# A helical minibinder for a Rhodobacterales monooxygenase

The target is an antibiotic biosynthesis monooxygenase from Rhodobacterales, possibly a single domain of it. Its site runs from a helix through a loop into a strand.

Target sequence: MIVRIWQGWTTHENADAYEHLLTTKIIPAILAKEIPGLLDVEVFRRETEDETEFMTKYSFDKMDSVKLMAGGDPEKSFVPEEAQRVLKRFETFARHFEKKY

Starting binder, 92 residues: MSIRERIPDAFRAIYERFAALKRELGDEFGRLSFEQLRRLLRIRARFYRRVDEEGDSPELRRELDEALEEFERDVRALVRRVRRRQRRRRLQ

Backbone model:
């Protein structure tokens, strides 16, 4: 099993708007593509002093399935323009880990 | 017929219905239904794995149908709850 990790940050003011956009629009649109090896998606949030941090975790059966979602360069992230309007900063890459346990 | 043929068609219909429900009920449904979308992923993962391990059988297809029926009942209950809340807010 492969997990794909990505992180983005908002101001505290934009945090709820981004969380809402992510869970009601961005992720549902990805799920509607019916990528066969996509097994789960999880959203994590924490407050720091200056920013709200988000992490998304997509679980895939294998790396080939990641490429179905992410395209030819799976380590690049895609951040929709709508998300960029509420994010303060974000990773332009995603990291992939093999789940061992 | 087969599980790998059934699941794409069934899931597409569910996603289309969720999109329509989101248009009708707004962000409240979108928020509350997120976990149901995750559950749908887990159903697909379970049955694809079982087909690979056990083979596609009438019993496995029946189990899939039962899992999807339970999912649909829970979604209908969620929709009824959201609609009741929205009606009460309009009357208050």

The target's helix presents H20, T23, T24, I27, P28, L31 and A32, its loop E34, I35, P36 and L38, and its strand L39 through V43. Every structure and binding effect here is computed, and none is measured.

Each variant is built from and compared with the template, the best design so far, initially the starting binder. Replacements are always in the binder.

## The strand and the periphery

Variant 1. What do P8V in helix 1 and A45R in helix 2 do?

Prediction: The pair is expected to hurt. V8, like proline, only grazes target E34, while R45 rests against target L39, which alanine hardly reaches. These contacts do not explain the loss, and the template stays.

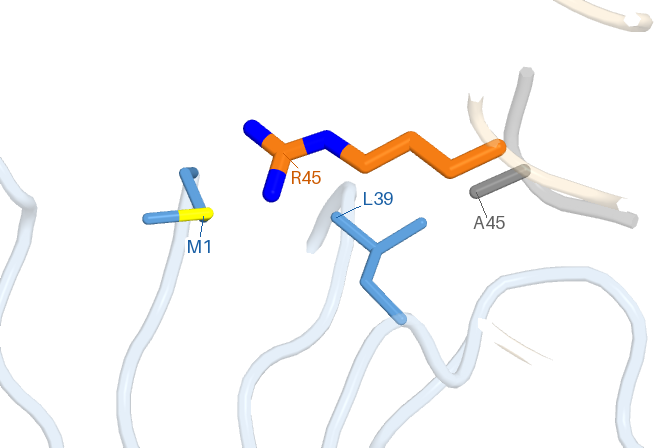
A45R near target M1 and L39, with the old side chain gray, the new one orange and target residues blue. In every panel, a dashed line is a polar contact in that particular model; some don't hold up in repeat predictions, and the text doesn't count them.

Variant 2. How does the binder fare with R38Y and R44V, both in helix 2?

Prediction: It is a far poorer predicted binder, with no reliable placement on the target. In the template, R38 forms a salt bridge with target D40 and hydrogen-bonds to the V41 backbone, while R44 bonds to the backbone of target I35 and L38. Tyrosine lacks the charge and valine the side-chain donors, so either could be responsible.

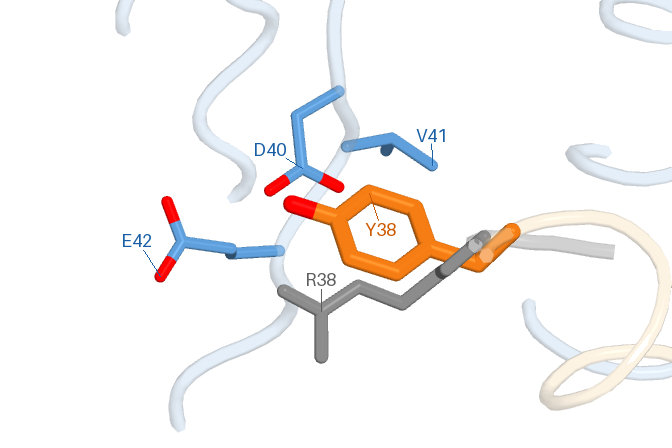
R38Y overlaid on the template's pose, beside target D40, V41 and E42.

Variant 3. What follows from S33A in helix 2 and R80E in helix 3?

Prediction: Computed binding is essentially unchanged, and the template stays. Neither position holds a steady contact with the target, before or after. Binder R38 gains a salt bridge to target E42, without evident benefit.

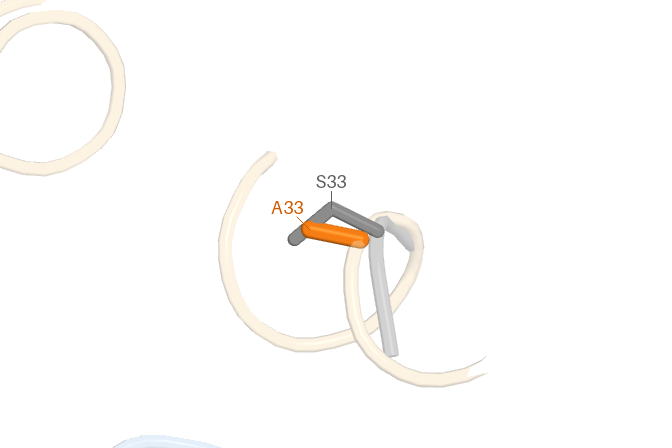
S33A, with no target residue close enough to draw.

## The target's helix and its neighbors

Variant 4. Do D27E and L37N, in helix 2, help or hurt?

Prediction: They are expected to hurt greatly, leaving no dependable pose. Binder D27 normally hydrogen-bonds to target H20, and L37 lies against target P28 and L31. Glutamate keeps the charge but lengthens the reach, while asparagine puts a polar amide on a nonpolar patch. Either change may spoil the fit.

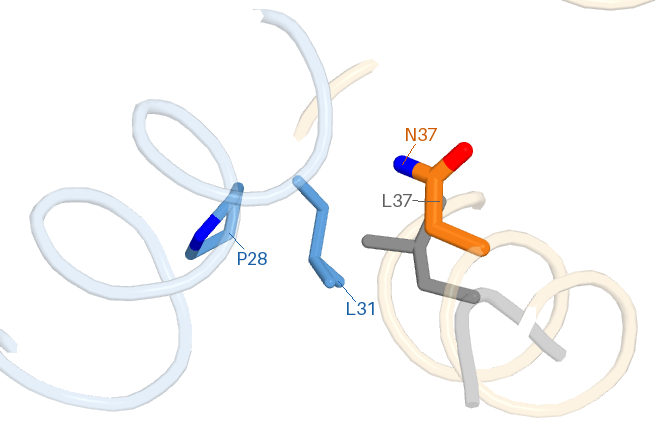
L37N beside target P28 and L31.

Variant 5. What if helix 1 takes P8Y and Y15G?

Prediction: The variant underperforms badly in silico, and its docking is uncertain. P8 is marginal to the interface, whereas Y15 covers target L31, A32 and E34. Glycine removes that ring and tends to loosen helices, making it the likelier cause, though it is not tested alone.

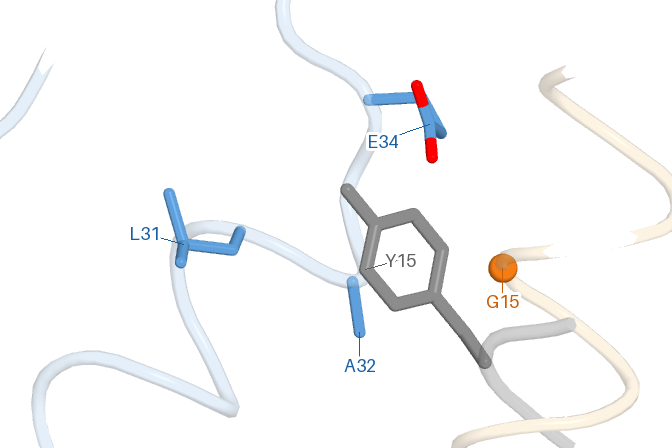
Y15G beside target L31, A32 and E34.

Variant 6. How do R44V and Y48K, a turn apart in helix 2, perform?

Prediction: They give a much poorer predicted binder with no convincing pose. Y48 only brushes target P36, but R44 hydrogen-bonds to the loop backbone. R44V also appears in variant 2, which suggests those bonds matter.

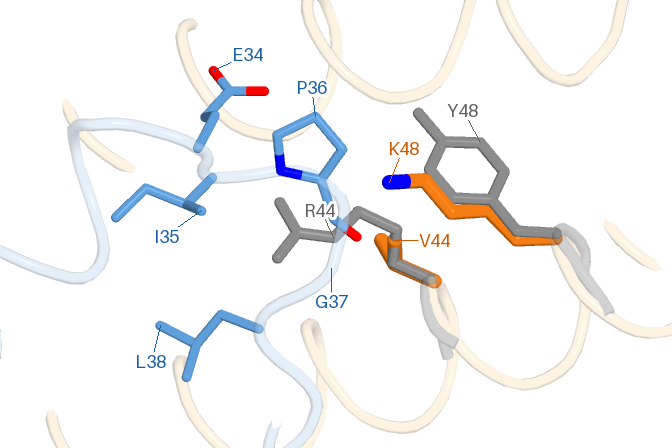
R44V and Y48K overlaid on the template's pose, along target E34 through L38.

Variant 7. What is the effect of P8H with F34T?

Prediction: A large loss in silico follows, and no reliable complex emerges. P8 scarcely meets target E34, while F34, in helix 2, sits on target T23 and I27. Small, polar threonine probably cannot cover that surface as a phenyl ring does.

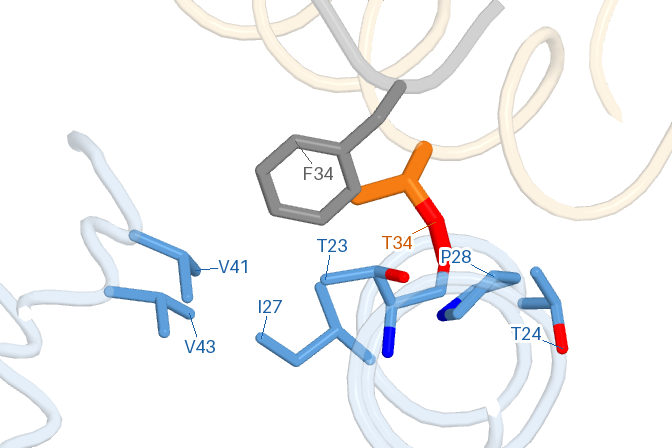
F34T among target T23, T24, I27, P28, V41 and V43.

Variant 8. How does the neighboring pair L37F and R38E compare with the template?

Prediction: It underperforms severely in silico, with no settled pose. Glutamate would face target D40 with a like charge where arginine makes a salt bridge. Phenylalanine may also be too bulky for leucine's place at target P28 and L31.

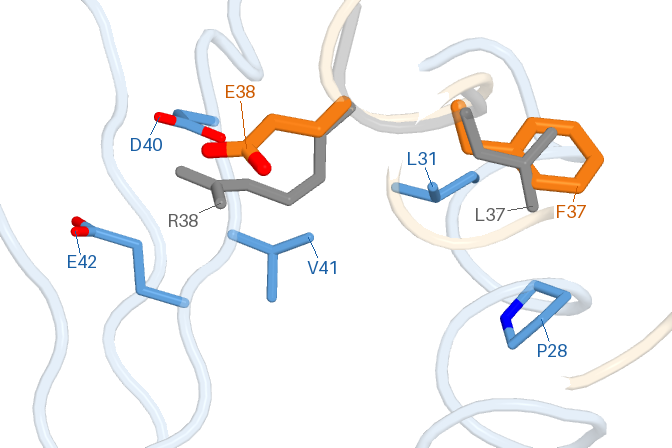
L37F and R38E overlaid on the template's pose, near target P28, L31 and D40 through E42.

Variant 9. What happens with R12L and F34Y?

Prediction: The pair is expected to hurt greatly, and the binder's placement becomes uncertain. In the template, R12 in helix 1 has a backbone hydrogen bond with target E34. Leucine might disturb that region, or tyrosine's added hydroxyl might fit poorly near target T23 and I27. The two effects cannot be separated.

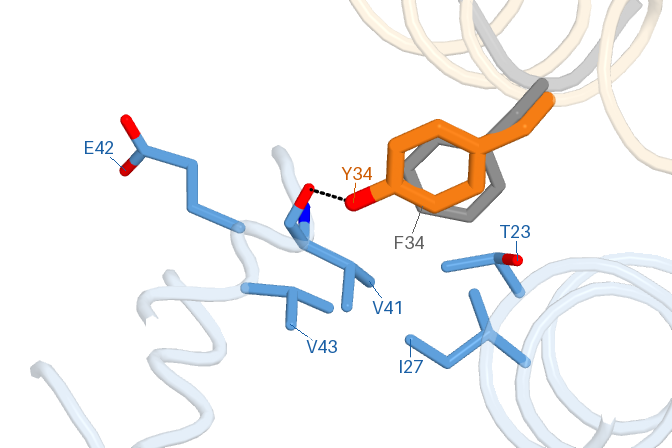
F34Y near target T23, I27 and V41 through V43.

## The loop around E34

Variant 10. Where do F11M in helix 1 and R44Q leave the design?

Prediction: It is a far poorer predicted binder. M11 contacts target E34 more fully than phenylalanine does, and binder R42 gains a salt bridge to target D40. Q44, however, keeps the backbone bond to target I35 while losing the one to L38. Shorter, neutral glutamine seems an incomplete substitute for arginine.

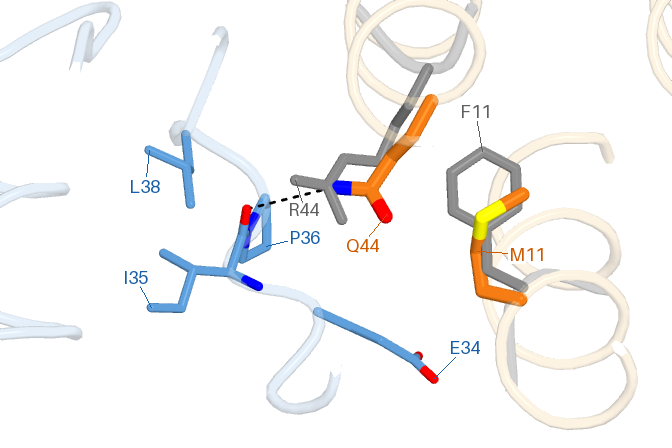
F11M and R44Q beside target E34, I35, P36 and L38.

Variant 11. What comes of pairing F11E with R12M?

Prediction: The variant underperforms heavily in silico and lacks a trustworthy pose. F11 lightly touches target E34, so glutamate there would bring two acids together. Methionine also removes the positive charge of R12 nearby, which may compound the mismatch.

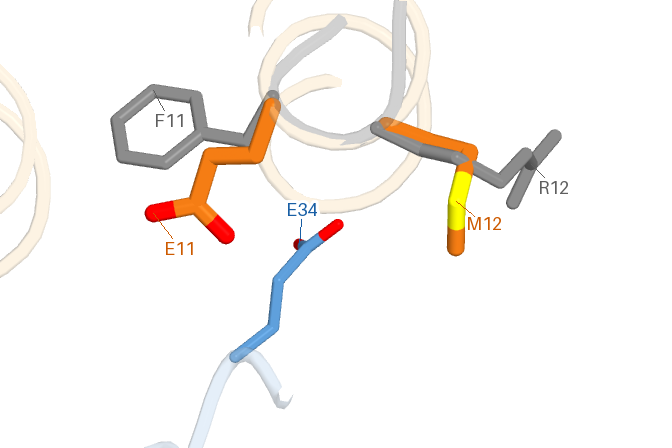
F11E and R12M overlaid on the template's pose, beside target E34.

Variant 12. How do Y15E and Y48L affect binding?

Prediction: They are expected to hurt substantially, with no clear docking. Y48 has little contact with target P36 to lose. Y15E swaps a broad ring for an acid beside nonpolar L31 and A32 and acidic E34 on the target. Together with variant 5, this points to a need for the ring.

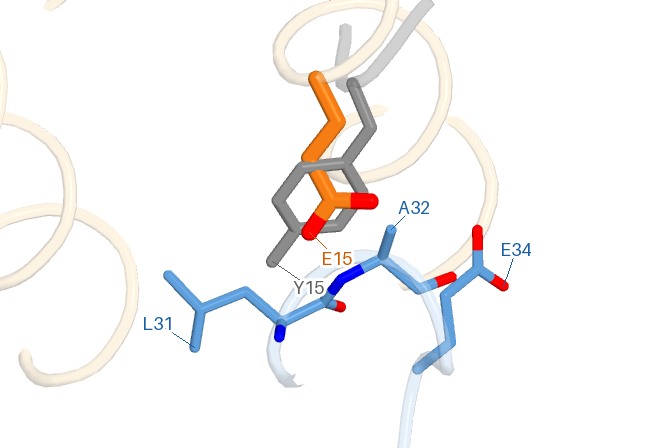
Y15E beside target L31, A32 and E34.

Variant 13. What if helix 2 carries R31K and R44A?

Prediction: This is a much poorer predicted binder that cannot be placed reliably. R31 only skims target H20 and T24, and lysine preserves its charge. Alanine cannot make arginine's bonds to the target loop, so position 44 is again the stronger suspect.

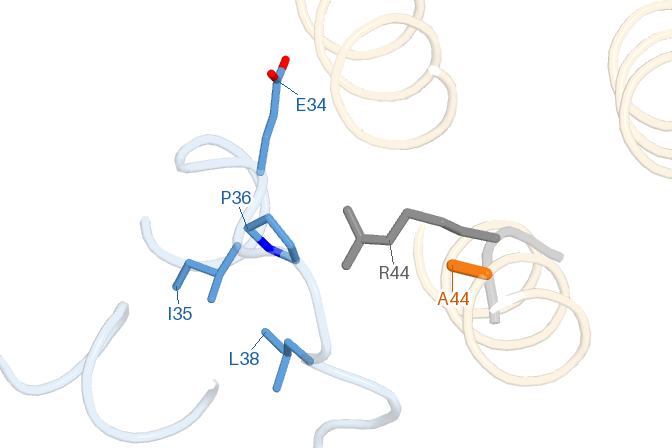
R44A beside target E34, I35, P36 and L38.

## The strand and helix flanking the loop

Variant 14. How does the design respond to P8S and R42N?

Prediction: It underperforms in silico. Two faint contacts become hydrogen bonds, S8 to target E34 and N42, in helix 2, to the target L39 backbone. Binder R12 and R38 gain salt bridges to target E34 and E42, respectively, while L37 loses contact with target L31. The contacts do not clearly explain the result, though exposed polar bonds often yield little because they compete with water.

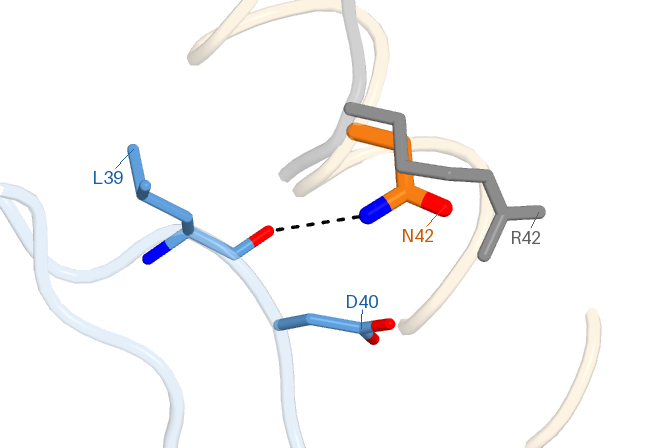
R42N beside target L39 and D40.

Variant 15. What do D27P and R38Y do together?

Prediction: They are expected to hurt severely, and no credible pose remains. Proline cannot reproduce aspartate's hydrogen bond to target H20, and tyrosine forfeits the salt bridge to target D40, as in variant 2. The starting binder is still the template.

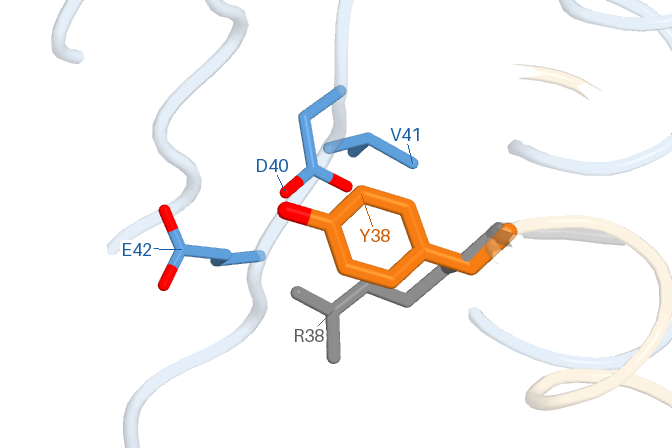
R38Y overlaid on the template's pose, near target D40, V41 and E42.

Variant 16. What is the effect of I3L in helix 1 and G30A in helix 2?

Prediction: The variant outperforms in silico and becomes the template, with both replacements carried forward. Position 3 has no steady target contact either way. A30 settles against target T24, where glycine barely reaches T23 and T24. Binder R42 gains a salt bridge to target D40, and R44 gains packing and a backbone bond with target E34, although L37 loses target L31. Alanine plausibly fills a small gap and steadies the helix, but I3L may contribute.

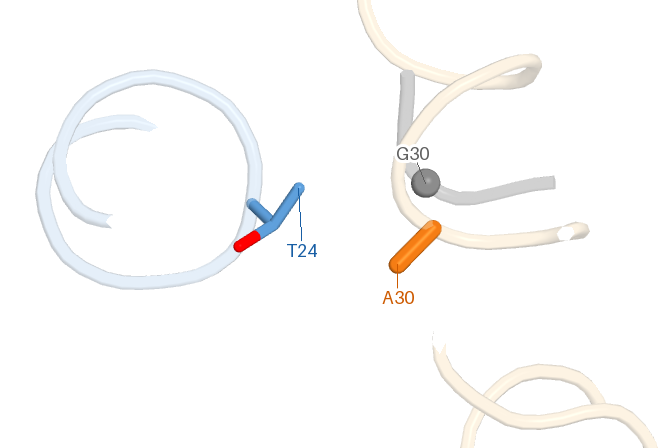
G30A beside target T24.

Variant 17. How do P8H and A30V fare on this template?

Prediction: They make a far poorer predicted binder and are dropped. H8 still only grazes target E34, and V30 still meets target T24. Binder L37 shifts from target P28 to L31, R42 loses packing against target D40, and R44 loses its bond to the target E34 backbone. Branched valine may wedge helix 2 out of position, though P8H also appears in variant 7 and cannot be cleared.

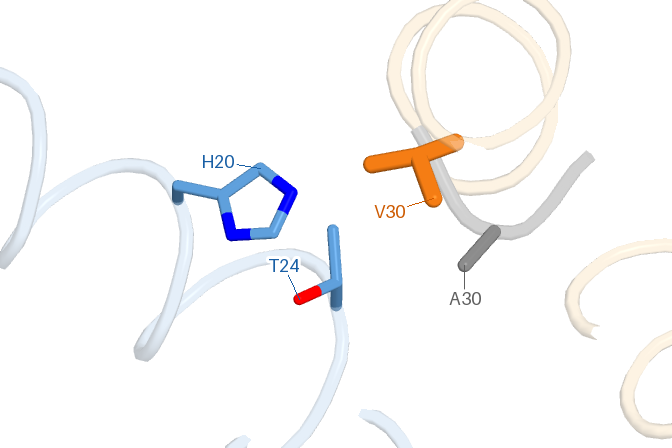
A30V beside target H20 and T24.

Variant 18. What results from F11V and L41A?

Prediction: The pair is expected to help, and both replacements enter the template. V11 lies against target E34, which phenylalanine only brushes. In helix 2, A41 gives up leucine's packing with target L38, L39 and D40, and just grazes L31 and L39. Less bulk may let the helices seat more comfortably, but neither replacement is isolated.

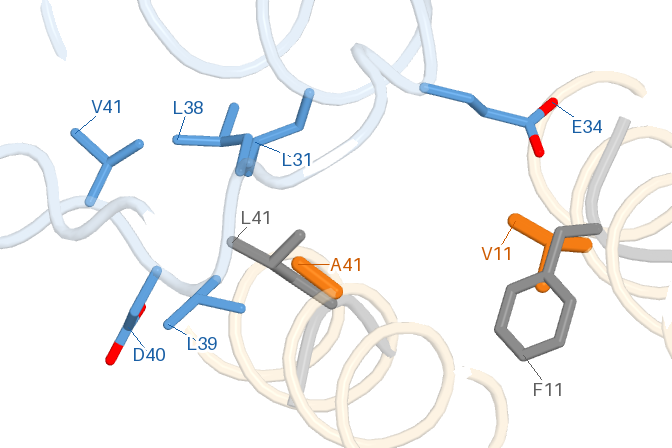
F11V and L41A near target L31, E34 and L38 through V41.

Variant 19. Do R23A in helix 1 and L37V help or hurt?

Prediction: They are expected to hurt greatly, leaving the pose unresolved, so the template stays. Binder R23 has no steady target contact, while L37 rests on target P28. Valine may be too short to reach it, although an effect of R23A on the binder's fold is possible.

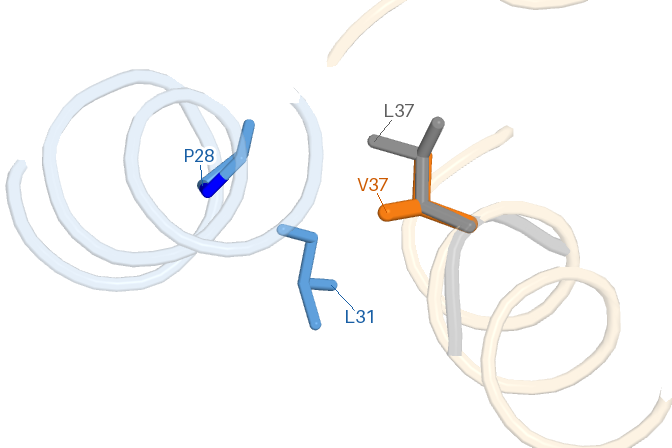
L37V overlaid on the template's pose, beside target P28 and L31.

## The whole interface

The best predicted binder is variant 18, which carries I3L, F11V, G30A and L41A.

Final sequence: MSLRERIPDAVRAIYERFAALKRELGDEFARLSFEQLRRLARIRARFYRRVDEEGDSPELRRELDEALEEFERDVRALVRRVRRRQRRRRLQ

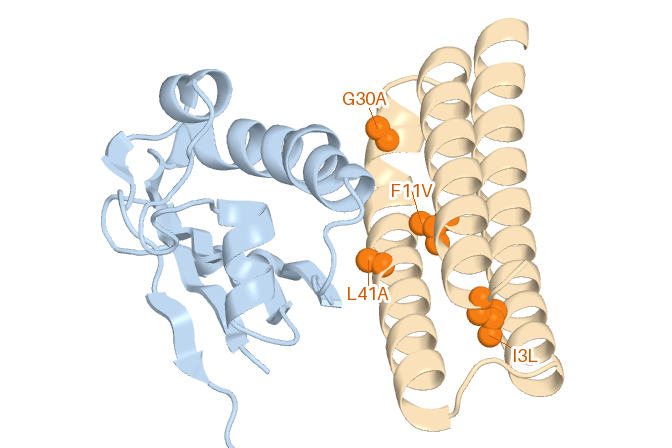
The final complex, with the target pale blue, the binder pale orange and side chains that differ from the start as orange spheres.

The predictions favor a binder that covers the target's helix with nonpolar surface and reaches its loop and strand with arginines. Because the replacements come in pairs, each position's preference is an inference.

Along the helix, the favored residues are Y15 over target L31, A32 and neighboring E34, F34 on target T23 and I27, and L37 on target P28, with D27 and R31 meeting target H20. At the strand, binder R38 and R42 pair with target D40, and R38 also bonds to the V41 backbone. At the loop, R44 forms a salt bridge with target E34 and bonds to the backbone of E34 and I35. Small side chains suit the spaces between: alanine at binder positions 30, 41 and 45, and valine at 11.

The predictions disfavor replacing R38 or R44, placing acids opposite target E34 or D40, reshaping Y15, F34 or L37, and enlarging position 30 to valine. Added contacts alone do not ensure better predicted binding.